Side-chain swaps in an antibody Fv against UPF0250 protein E2O56_02265

The target was UPF0250 protein E2O56_02265 from Pseudomonadota: MSKQESVFEFPCEFPIKVVGKAAPSFQTTIMDIVRRHVPDLTEDSVRSTGSKKGKFVSLTITIVATGREQLDSIYRDLSSCDSVLMAL

The starting Fv, numbered sequentially along each chain: VH: EVQLVESGGGLVKPGGSLRLSCAASGFTLSEAWMSWVRQTPEKRLEWVATIKNGGSEAYFPDSVQGRFTISRDNAKNSLYLQMNSLRAEDTAVYYCARFQFLVSVHGLDSWGQGTTVTVSS VL: DIVMTQTPLSLSVTPGQPASISCKSSQSSLDSDGISTVNWYLQKPGQSPQLLIYLASNRFSGVPDRFSGSGSGTDFTLKISRVEAEDVGVYYCLQIVGVSLTFGGGTKVEIK

Co-folded model of the target and the binder:
């Protein structure tokens, strides 16, 4: 098993983009996932963009990423979330 | 080393059924989405199905919706495609592929060697 | 319904010369609420497809730096700065929109 080498210089600001079906709990669910790996995450870190009224929600969560493994752990957890359609 | 090995292809008559298997190794199947993609005799690639990590949701294009089902057995590290009501246009080489969205990779990053399905009278 | 139109259908290249492949989507990635991306694949003779470029412009692990991807919206391009014999095969673009996957029709690249 080989890991892909990262070109990021850590720490860095990293915008995590997550798209899912609109639901009242979507943002809370995604923020809880990211907070497991970014304990000082605040509501100031998140922006929400809704799609054509009610079908999808896009969240951009800007963190200060500390390493490649932290990011991969976040994205792995996002991929396991039933509400998530895409994470970027 | 990631490996995906498809099996279960063969010759089947229109209206028939066939079940494909994909044996995975070199990664934890439960951490990835899995897809089936087929390649027609004209060499077109067509998406067939995707299943999320735990098997809670599956997605299909209209062309196979209602005829195909996808499932996984994470304990056996195996993925399955059940194909019913087969038609001539389902003739193709069927690949299983791993779907990832990590920082270092996004999309269908590992493919098997394929198994051939021929639907003919 | 998304259609990915890939041009040219085939390309015959002198070794060491550049090649460029275009993929156009009927649906803009800018209009998809940020749930769209494009990948590029190479299928060498007798092999299954292999990932070259993901998220329009990132090279997958092990892919030589002579491959580059670019584009946004509806227009996407794969460039090979110097074609080598091992680059022969069929290239496919893939648009991912949420969970939906739409491939382009393919471009056969040959050495002349």
């Amino acid at each position: 098993m080989s890991k892909q080498e990262s070109v990021f210089e850590f720490p860095c600001e990293f915008p995590i983009k997550v798209v899912g079906k609109a639901a009242p709990s979507f943002q809370t669910t995604i923020m809880d996932i990211v907070r497991r790996h970014v304990p000082d995450l605040t509501e100031d870190s998140v922006r929400s963009t809704g799609s054509k009224k009610g079908k999808f929600v896009s969240l951009t969560i800007t963190i200060v990423a500390t390493g490649r493994e932290q990011l991969d752990s976040i994205y792995r957890d996002l991929s396991s979330c039933d509400s998530v359609l895409m994470a970027l | 080393e990631v490996q995906l090995v498809e099996s279960g292809g063969g010759l089947v008559k229109p209206g028939g059924s066939l079940r494909l298997s994909c044996a995975a190794s070199g990664f934890t199947l439960s951490e990835a989405w899995m897809s089936w993609v087929r390649q027609t005799p004209e060499k077109r690639l067509e998406w067939v199905a995707t299943i999320k990590n735990g098997g809670s949701e599956a997605y299909f294009p209209d062309s196979v919706q209602g005829r195909f089902t996808i499932s996984r057995d994470n304990a056996k590290n195996s993925l399955y495609l059940q194909m019913n009501s087969l038609r001539a246009e389902d003739t193709a080489v069927y690949y299983c592929a791993r779907f990832q969205f990590l920082v270092s990779v996004h999309g269908l990053d590992s493919w098997g060697q394929g198994t051939t399905v021929t639907v003919s009278s | 319904d998304i259609v990915m139109t890939q041009t040219p259908l085939s390309l015959s290249v002198t070794p060491g010369q550049p090649a460029s492949i275009s993929c156009k989507s009927s649906q803009s990635s800018l209009d998809s609420d940020g749930i769209s991306t494009v990948n590029w694949y190479l299928q060498k003779p007798g092999q299954s497809p292999q990932l070259l470029i993901y998220l329009a412009s990132n090279r997958f692990s092990g892919v030589p730096d002579r491959f580059s991807g670019s584009g946004s919206g509806t227009d996407f391009t794969l460039k090979i700065s110097r074609v080598e014999a091992e680059d022969v095969g069929v290239y496919y673009c893939l648009q991912i929109v949420g969970v939906s996957l739409t491939f382009g029709g393919g471009t056969k690249v040959e050495i002349k």

All structures and the effects of all swaps were inferred from computed predictions, and none was measured.

Under light-chain G98→V, the interface was predicted to become stronger. The glycine in CDR-L3 had only grazed target L85 and M86, whereas valine rested against L85, probably covering more of that hydrophobic strand. Heavy-chain S104 lost its hydrogen bond to target R68 and heavy-chain H106 its contact with M86, but the design still became the running best.

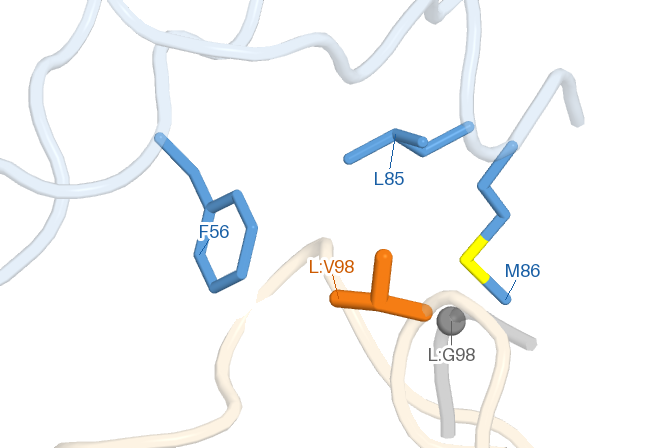
Light-chain G98→V, with the old residue gray, the new one orange and target F56, L85 and M86 blue. These views use one predicted model apiece and draw its polar contacts as dashes; the description keeps to bonds found in a majority of the models.

The binder with heavy-chain E57→Y + heavy-chain H106→G + light-chain V98→G was expected to bind less avidly than the running best. Each swap removed something: in order, a salt bridge to target K21, a hydrogen bond to the A87 backbone along with packing against L88, and the contact with L85. The pose shifted and other heavy-chain residues engaged target L85 and M86, apparently without making up the difference.

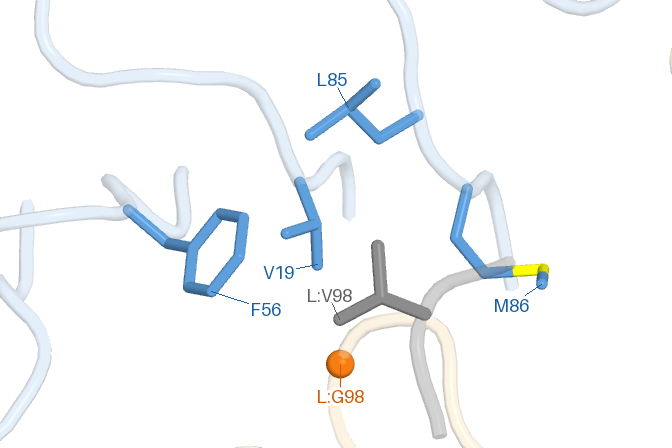
Light-chain V98→G beside target V19, F56, L85 and M86.

The modeled complex suggested that light-chain I35→L left binding about unchanged. Both side chains lay against target V19, so this CDR-L1 site seemed to accept either branching pattern. Isoleucine stayed.

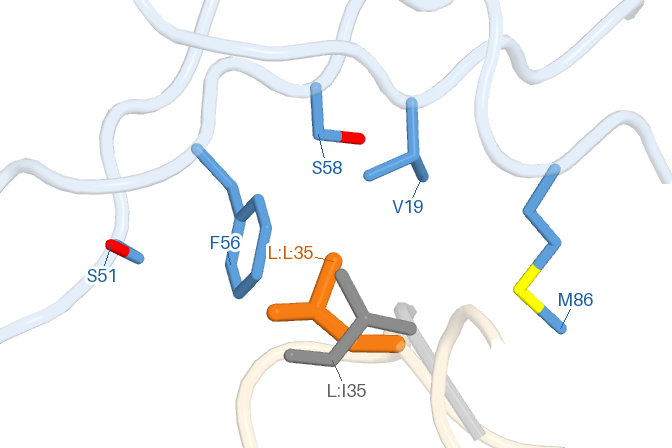
Light-chain I35→L near target V19, S51 and F56.

The predicted affinity with heavy-chain N53→P + light-chain D31→Y + light-chain V98→A trailed that of the running best. Proline lost the hydrogen bond to target S80, and alanine scarcely reached L85. In a shifted pose, tyrosine took over target V19 from light-chain I35, light-chain D33 gained a salt bridge to K17, and heavy-chain S56 lost its bond to D82. Shrinking the valine plausibly contributed, though its effect was not isolated.

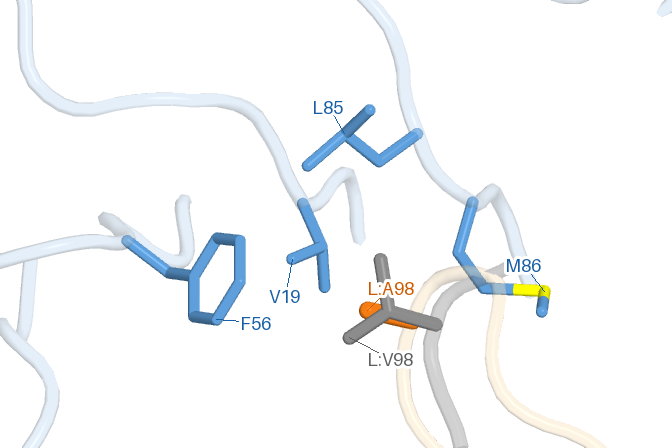
Light-chain V98→A with target V19, F56, L85 and M86.

Under heavy-chain K52→R + F101→Y + L102→H, the computed interface became weaker. The CDR-H2 lysine had hydrogen-bonded to the backbone of target C81, D82 and V84, and arginine lost the bond to D82. Tyrosine traded packing against target S79 for a bond to the L85 backbone, histidine bonded to D72, and heavy-chain S104 regained R68. Perhaps lysine's compact ammonium group fitted that loop better, or the new polar groups paid too much to shed water.

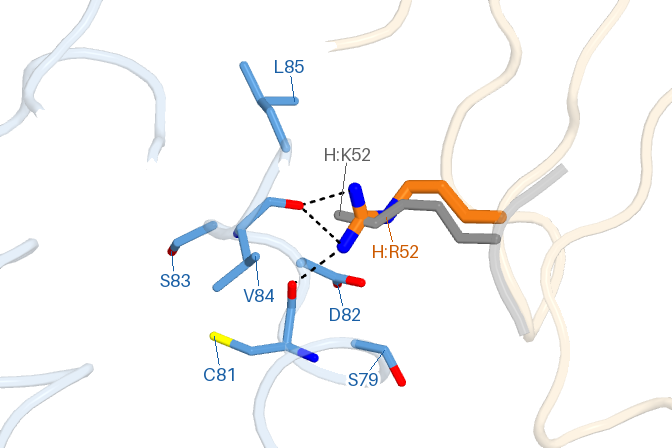
Heavy-chain K52→R beside target C81, D82 and V84.

The binder with light-chain F60→T + V98→F + V99→Y was expected to bind about as avidly as the running best. Phenylalanine spread across target V19, F56, L85 and M86, tyrosine largely let go of L85, and position 60 had no stable contact either way. Heavy-chain V103 also reached target F14, and light-chain D33 paired with K17. Gains and losses may have canceled, and the swaps were not kept.

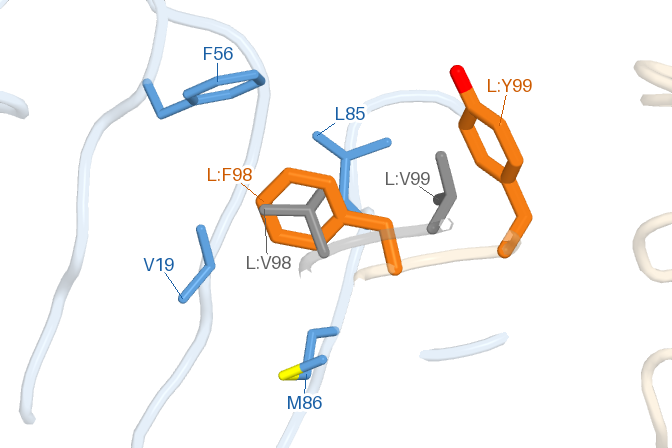
Light-chain V98→F + V99→Y with target V19, F56, L85 and M86.

The model suggested that light-chain S36→A made no real difference to binding. Serine had only brushed target M86 and alanine held no lasting contact, so there was probably little to lose. Serine stayed.

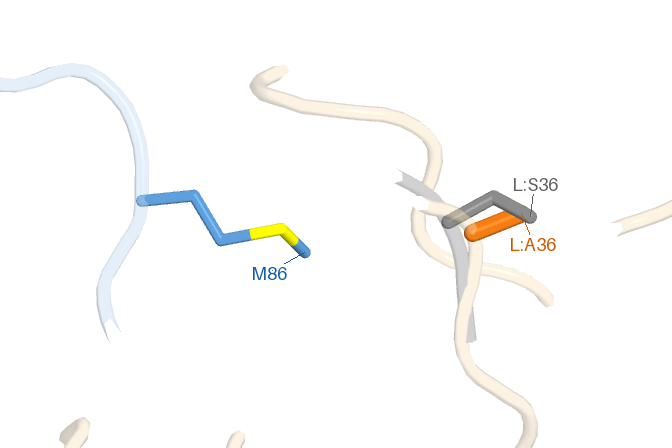
Light-chain S36→A near target M86.

The predicted affinity with heavy-chain N53→E + F101→S + L102→Y fell far below that of the running best. The binder could not be placed reliably, so its new contacts were unknown. Asparagine had bonded to target S80, leucine had skimmed D72, and phenylalanine had covered S79, M86 and A87. Losing that large hydrophobic ring from CDR-H3 was one plausible cause.

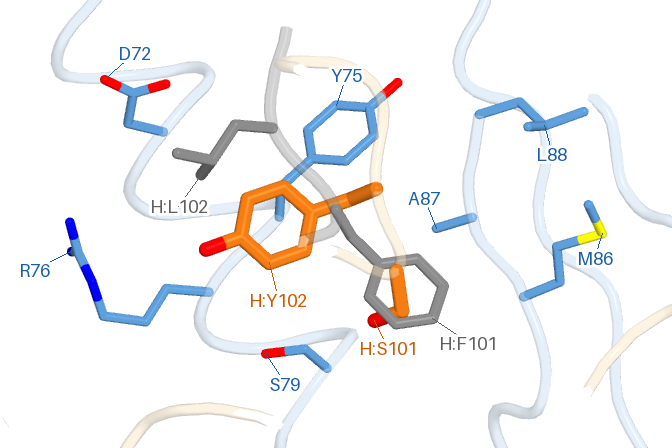
Heavy-chain F101→S + L102→Y laid onto the earlier pose, with target D72, S79, M86 and A87.

Under heavy-chain N53→T + heavy-chain F101→M + light-chain T37→S, the interface was predicted to strengthen. Methionine kept the contacts with target S79, M86 and A87, and its backbone added a hydrogen bond to S79. The new threonine gave up the bond to target S80, while light-chain position 37 remained at the fringe of M86. A flexible hydrophobic side chain may have settled more easily than a ring, but the gain belonged to the whole set, which became the running best.

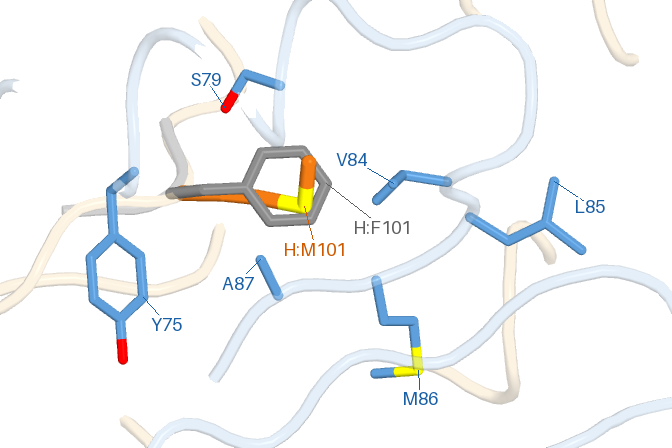
Heavy-chain F101→M among target S79, M86 and A87.

The binder with heavy-chain T53→N + M101→F + H106→N was expected to bind about as well as the running best, which stayed in place. The reversions restored the bond to target S80 and lost the hold on S79. At 106, asparagine exchanged packing against target L88 for a hydrogen bond to the A87 backbone, possibly offsetting a cost of the reversions.

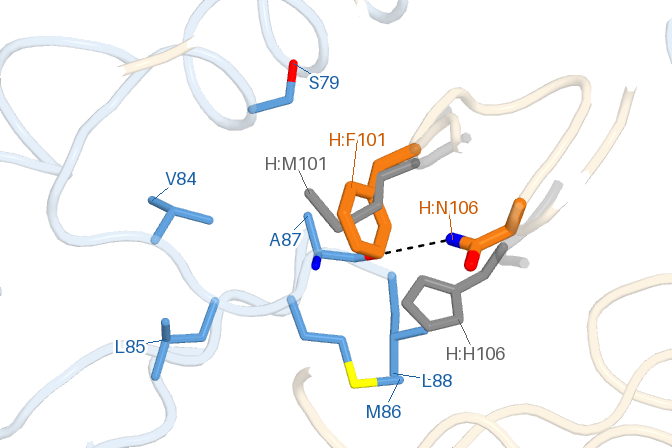
Heavy-chain M101→F + H106→N with target S79, M86, A87 and L88.

The modeled complex suggested that heavy-chain E31→Q + light-chain D31→E + light-chain N58→D neither tightened nor loosened binding. The old residues had made glancing contacts at most, as did the new ones: glutamine with target R76 and S79, glutamate with K52, and aspartate with K3. Neither acid formed a salt bridge with the nearby lysine, and nothing was carried forward.

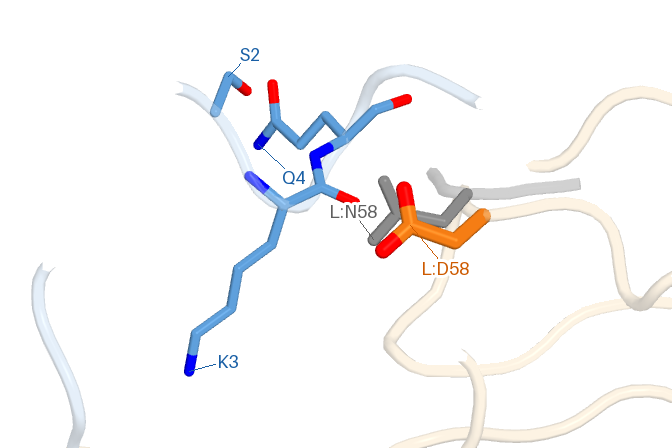
Light-chain N58→D near target S2, K3 and Q4.

The predicted affinity with heavy-chain V103→P + heavy-chain H106→N + light-chain G34→D exceeded that of the running best. Proline kept valine's contacts with target L71 and Y75 and exchanged F8 and R68 for F14. Asparagine again left target L88 to bond with the A87 backbone, and aspartate turned a faint contact with K17 into a salt bridge, although heavy-chain E57 lost its own with K21. A stiffer CDR-H3 and the new polar pairings could each have helped. This design became the running best.

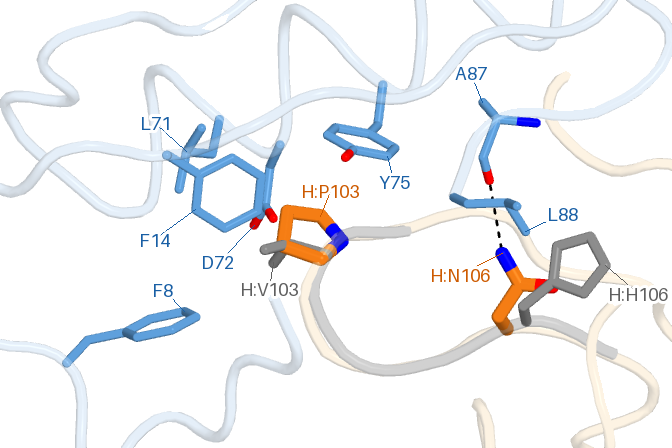
Heavy-chain V103→P + H106→N with target F14, L71, Y75 and A87.

Under heavy-chain L102→W + light-chain D31→E + light-chain N58→T, the computed interface became far weaker. Leucine had only skimmed the target helix, while tryptophan pressed against F8, R68, L71, D72 and Y75 and added hydrogen bonds. Its heavy-chain neighbors were disturbed: P103 lost target L71, S104 lost its bond to R68, and N106 traded its A87 bond for packing against M86 and L88. Glutamate also dropped aspartate's contact and backbone bond with target K52, while light-chain position 58 stayed clear. The bulky ring may have displaced better interactions than it made.

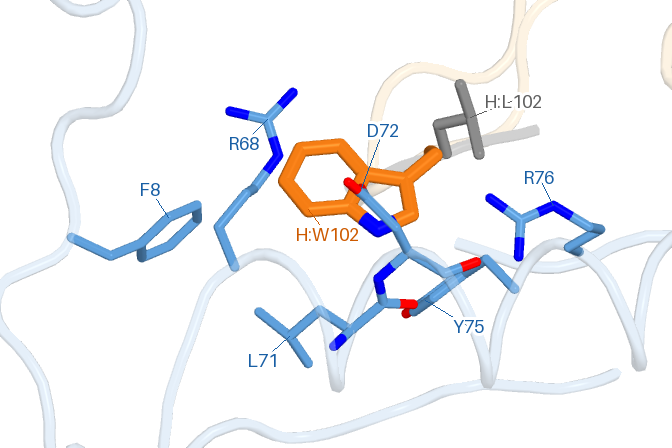
Heavy-chain L102→W beside target F8, R68, L71, D72 and Y75.

The binder with light-chain S57→T + R59→K + V99→I was expected to bind about as avidly as the running best, and was not kept. Neither CDR-L2 position engaged the target before or after. Isoleucine sat more loosely on target L85 than valine had, perhaps balanced by light-chain I96 meeting M86.

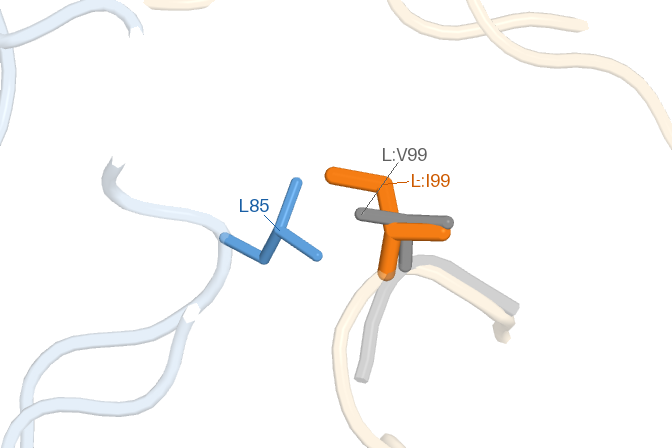
Light-chain V99→I next to target L85.

The modeled complex suggested that heavy-chain W33→H + heavy-chain K52→N + light-chain S57→T loosened binding. Histidine preserved the bond to the target S79 backbone but no longer covered L85. The shorter, uncharged asparagine lost lysine's bonds to the backbone of target C81, D82 and V84. These losses seemed the likely cause, since light-chain position 57 remained out of contact. New links from heavy-chain S56 to target D82, heavy-chain E57 to K21 and light-chain V98 to V19 did not compensate.

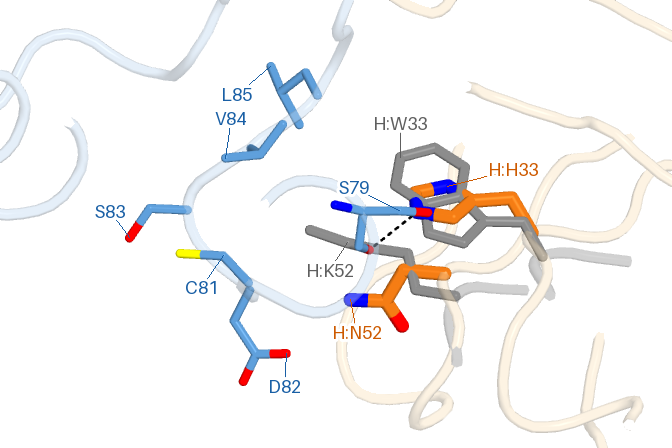
Heavy-chain W33→H + K52→N with target S79, C81, D82, V84 and L85.

The predicted affinity with light-chain S57→K roughly equaled that of the running best. Neither residue held a stable target contact, so the added charge apparently had no partner. Serine stayed.

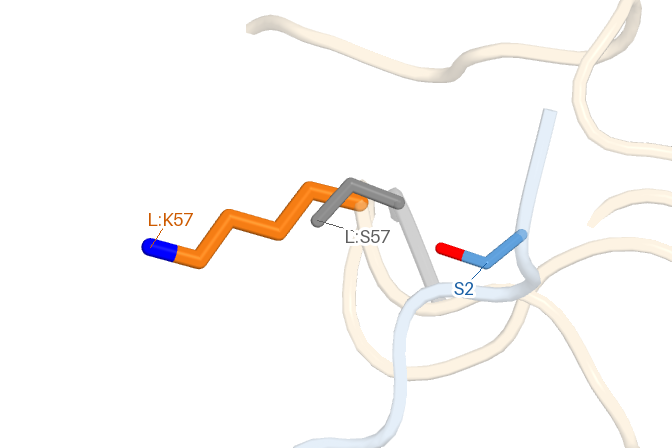
Light-chain S57→K with target S2.

Under light-chain S36→V, the modeled interface became neither stronger nor weaker. Valine, like serine, only grazed target M86, echoing the earlier indifference to alanine. The swap was not kept.

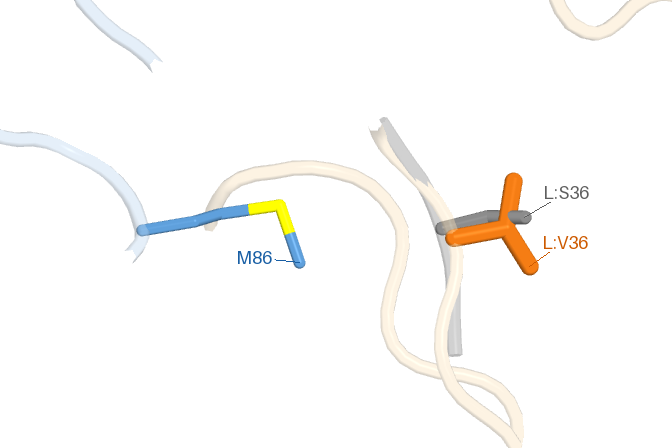
Light-chain S36→V near target M86.

The binder with heavy-chain P103→S + heavy-chain N106→S + light-chain I96→L was expected to bind less avidly than the running best. Serine at 103 still met target F14, L71 and Y75 and even bonded to R68, but offered less rigidity and nonpolar surface than proline. Serine at 106 lost the bond to the target A87 backbone. Either could have mattered, while light-chain position 96 stayed in marginal contact with M86.

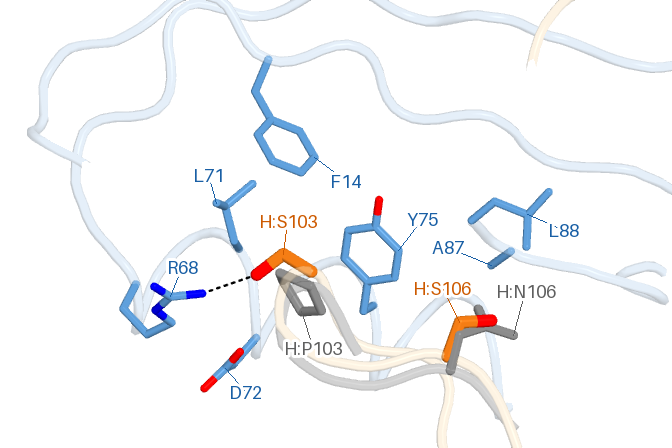
Heavy-chain P103→S + N106→S with target F14, R68, L71, Y75 and A87.

The overall best carried heavy-chain N53→T + F101→M + V103→P + H106→N and light-chain G34→D + T37→S + G98→V. It had a confidently modeled interface and was predicted to bind far better than the start: VH: EVQLVESGGGLVKPGGSLRLSCAASGFTLSEAWMSWVRQTPEKRLEWVATIKTGGSEAYFPDSVQGRFTISRDNAKNSLYLQMNSLRAEDTAVYYCARFQMLPSVNGLDSWGQGTTVTVSS VL: DIVMTQTPLSLSVTPGQPASISCKSSQSSLDSDDISSVNWYLQKPGQSPQLLIYLASNRFSGVPDRFSGSGSGTDFTLKISRVEAEDVGVYYCLQIVVVSLTFGGGTKVEIK

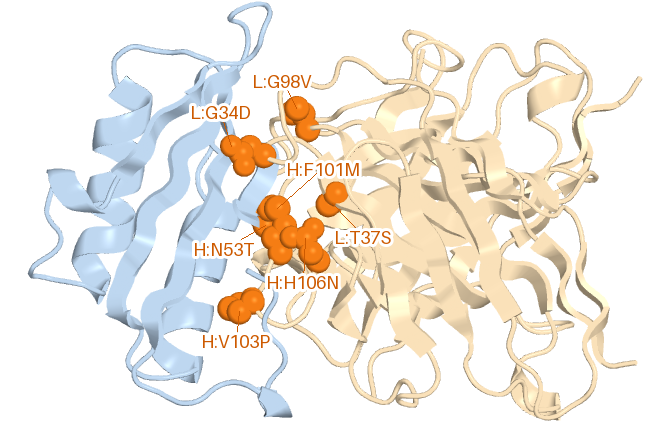
The whole final complex, with the target pale blue, the binder pale orange and side chains that differ from the start as orange spheres.

The predictions favored hydrophobic cover over the target's L85 to A87 strand and nearby V19 and F56, supplied by heavy-chain W33 and M101 and light-chain I35 (or leucine), V98 and V99. Valine at light-chain 98 was the only gain shown by a single swap. The favored combination also set heavy-chain P103, small and rigid, against target F14, L71 and Y75.

Around that core, they favored hydrogen-bond donors that reached the target's backbone: heavy-chain K52 for C81, D82 and V84, heavy-chain W33 for S79, and heavy-chain N106 for A87. Light-chain D34 paired with target K17, light-chain D31 bonded to the target K52 backbone, and heavy-chain S104 bonded to R68.

The predictions argued against designs that shrank light-chain V98, replaced heavy-chain K52, put serine or glycine at heavy-chain 106 or serine at 101 or 103, or placed an aromatic ring at heavy-chain 102, though each of those swaps came with others. Changes at the periphery, such as light-chain 36 and 57, did little, and extra contacts alone were no assurance of tighter predicted binding.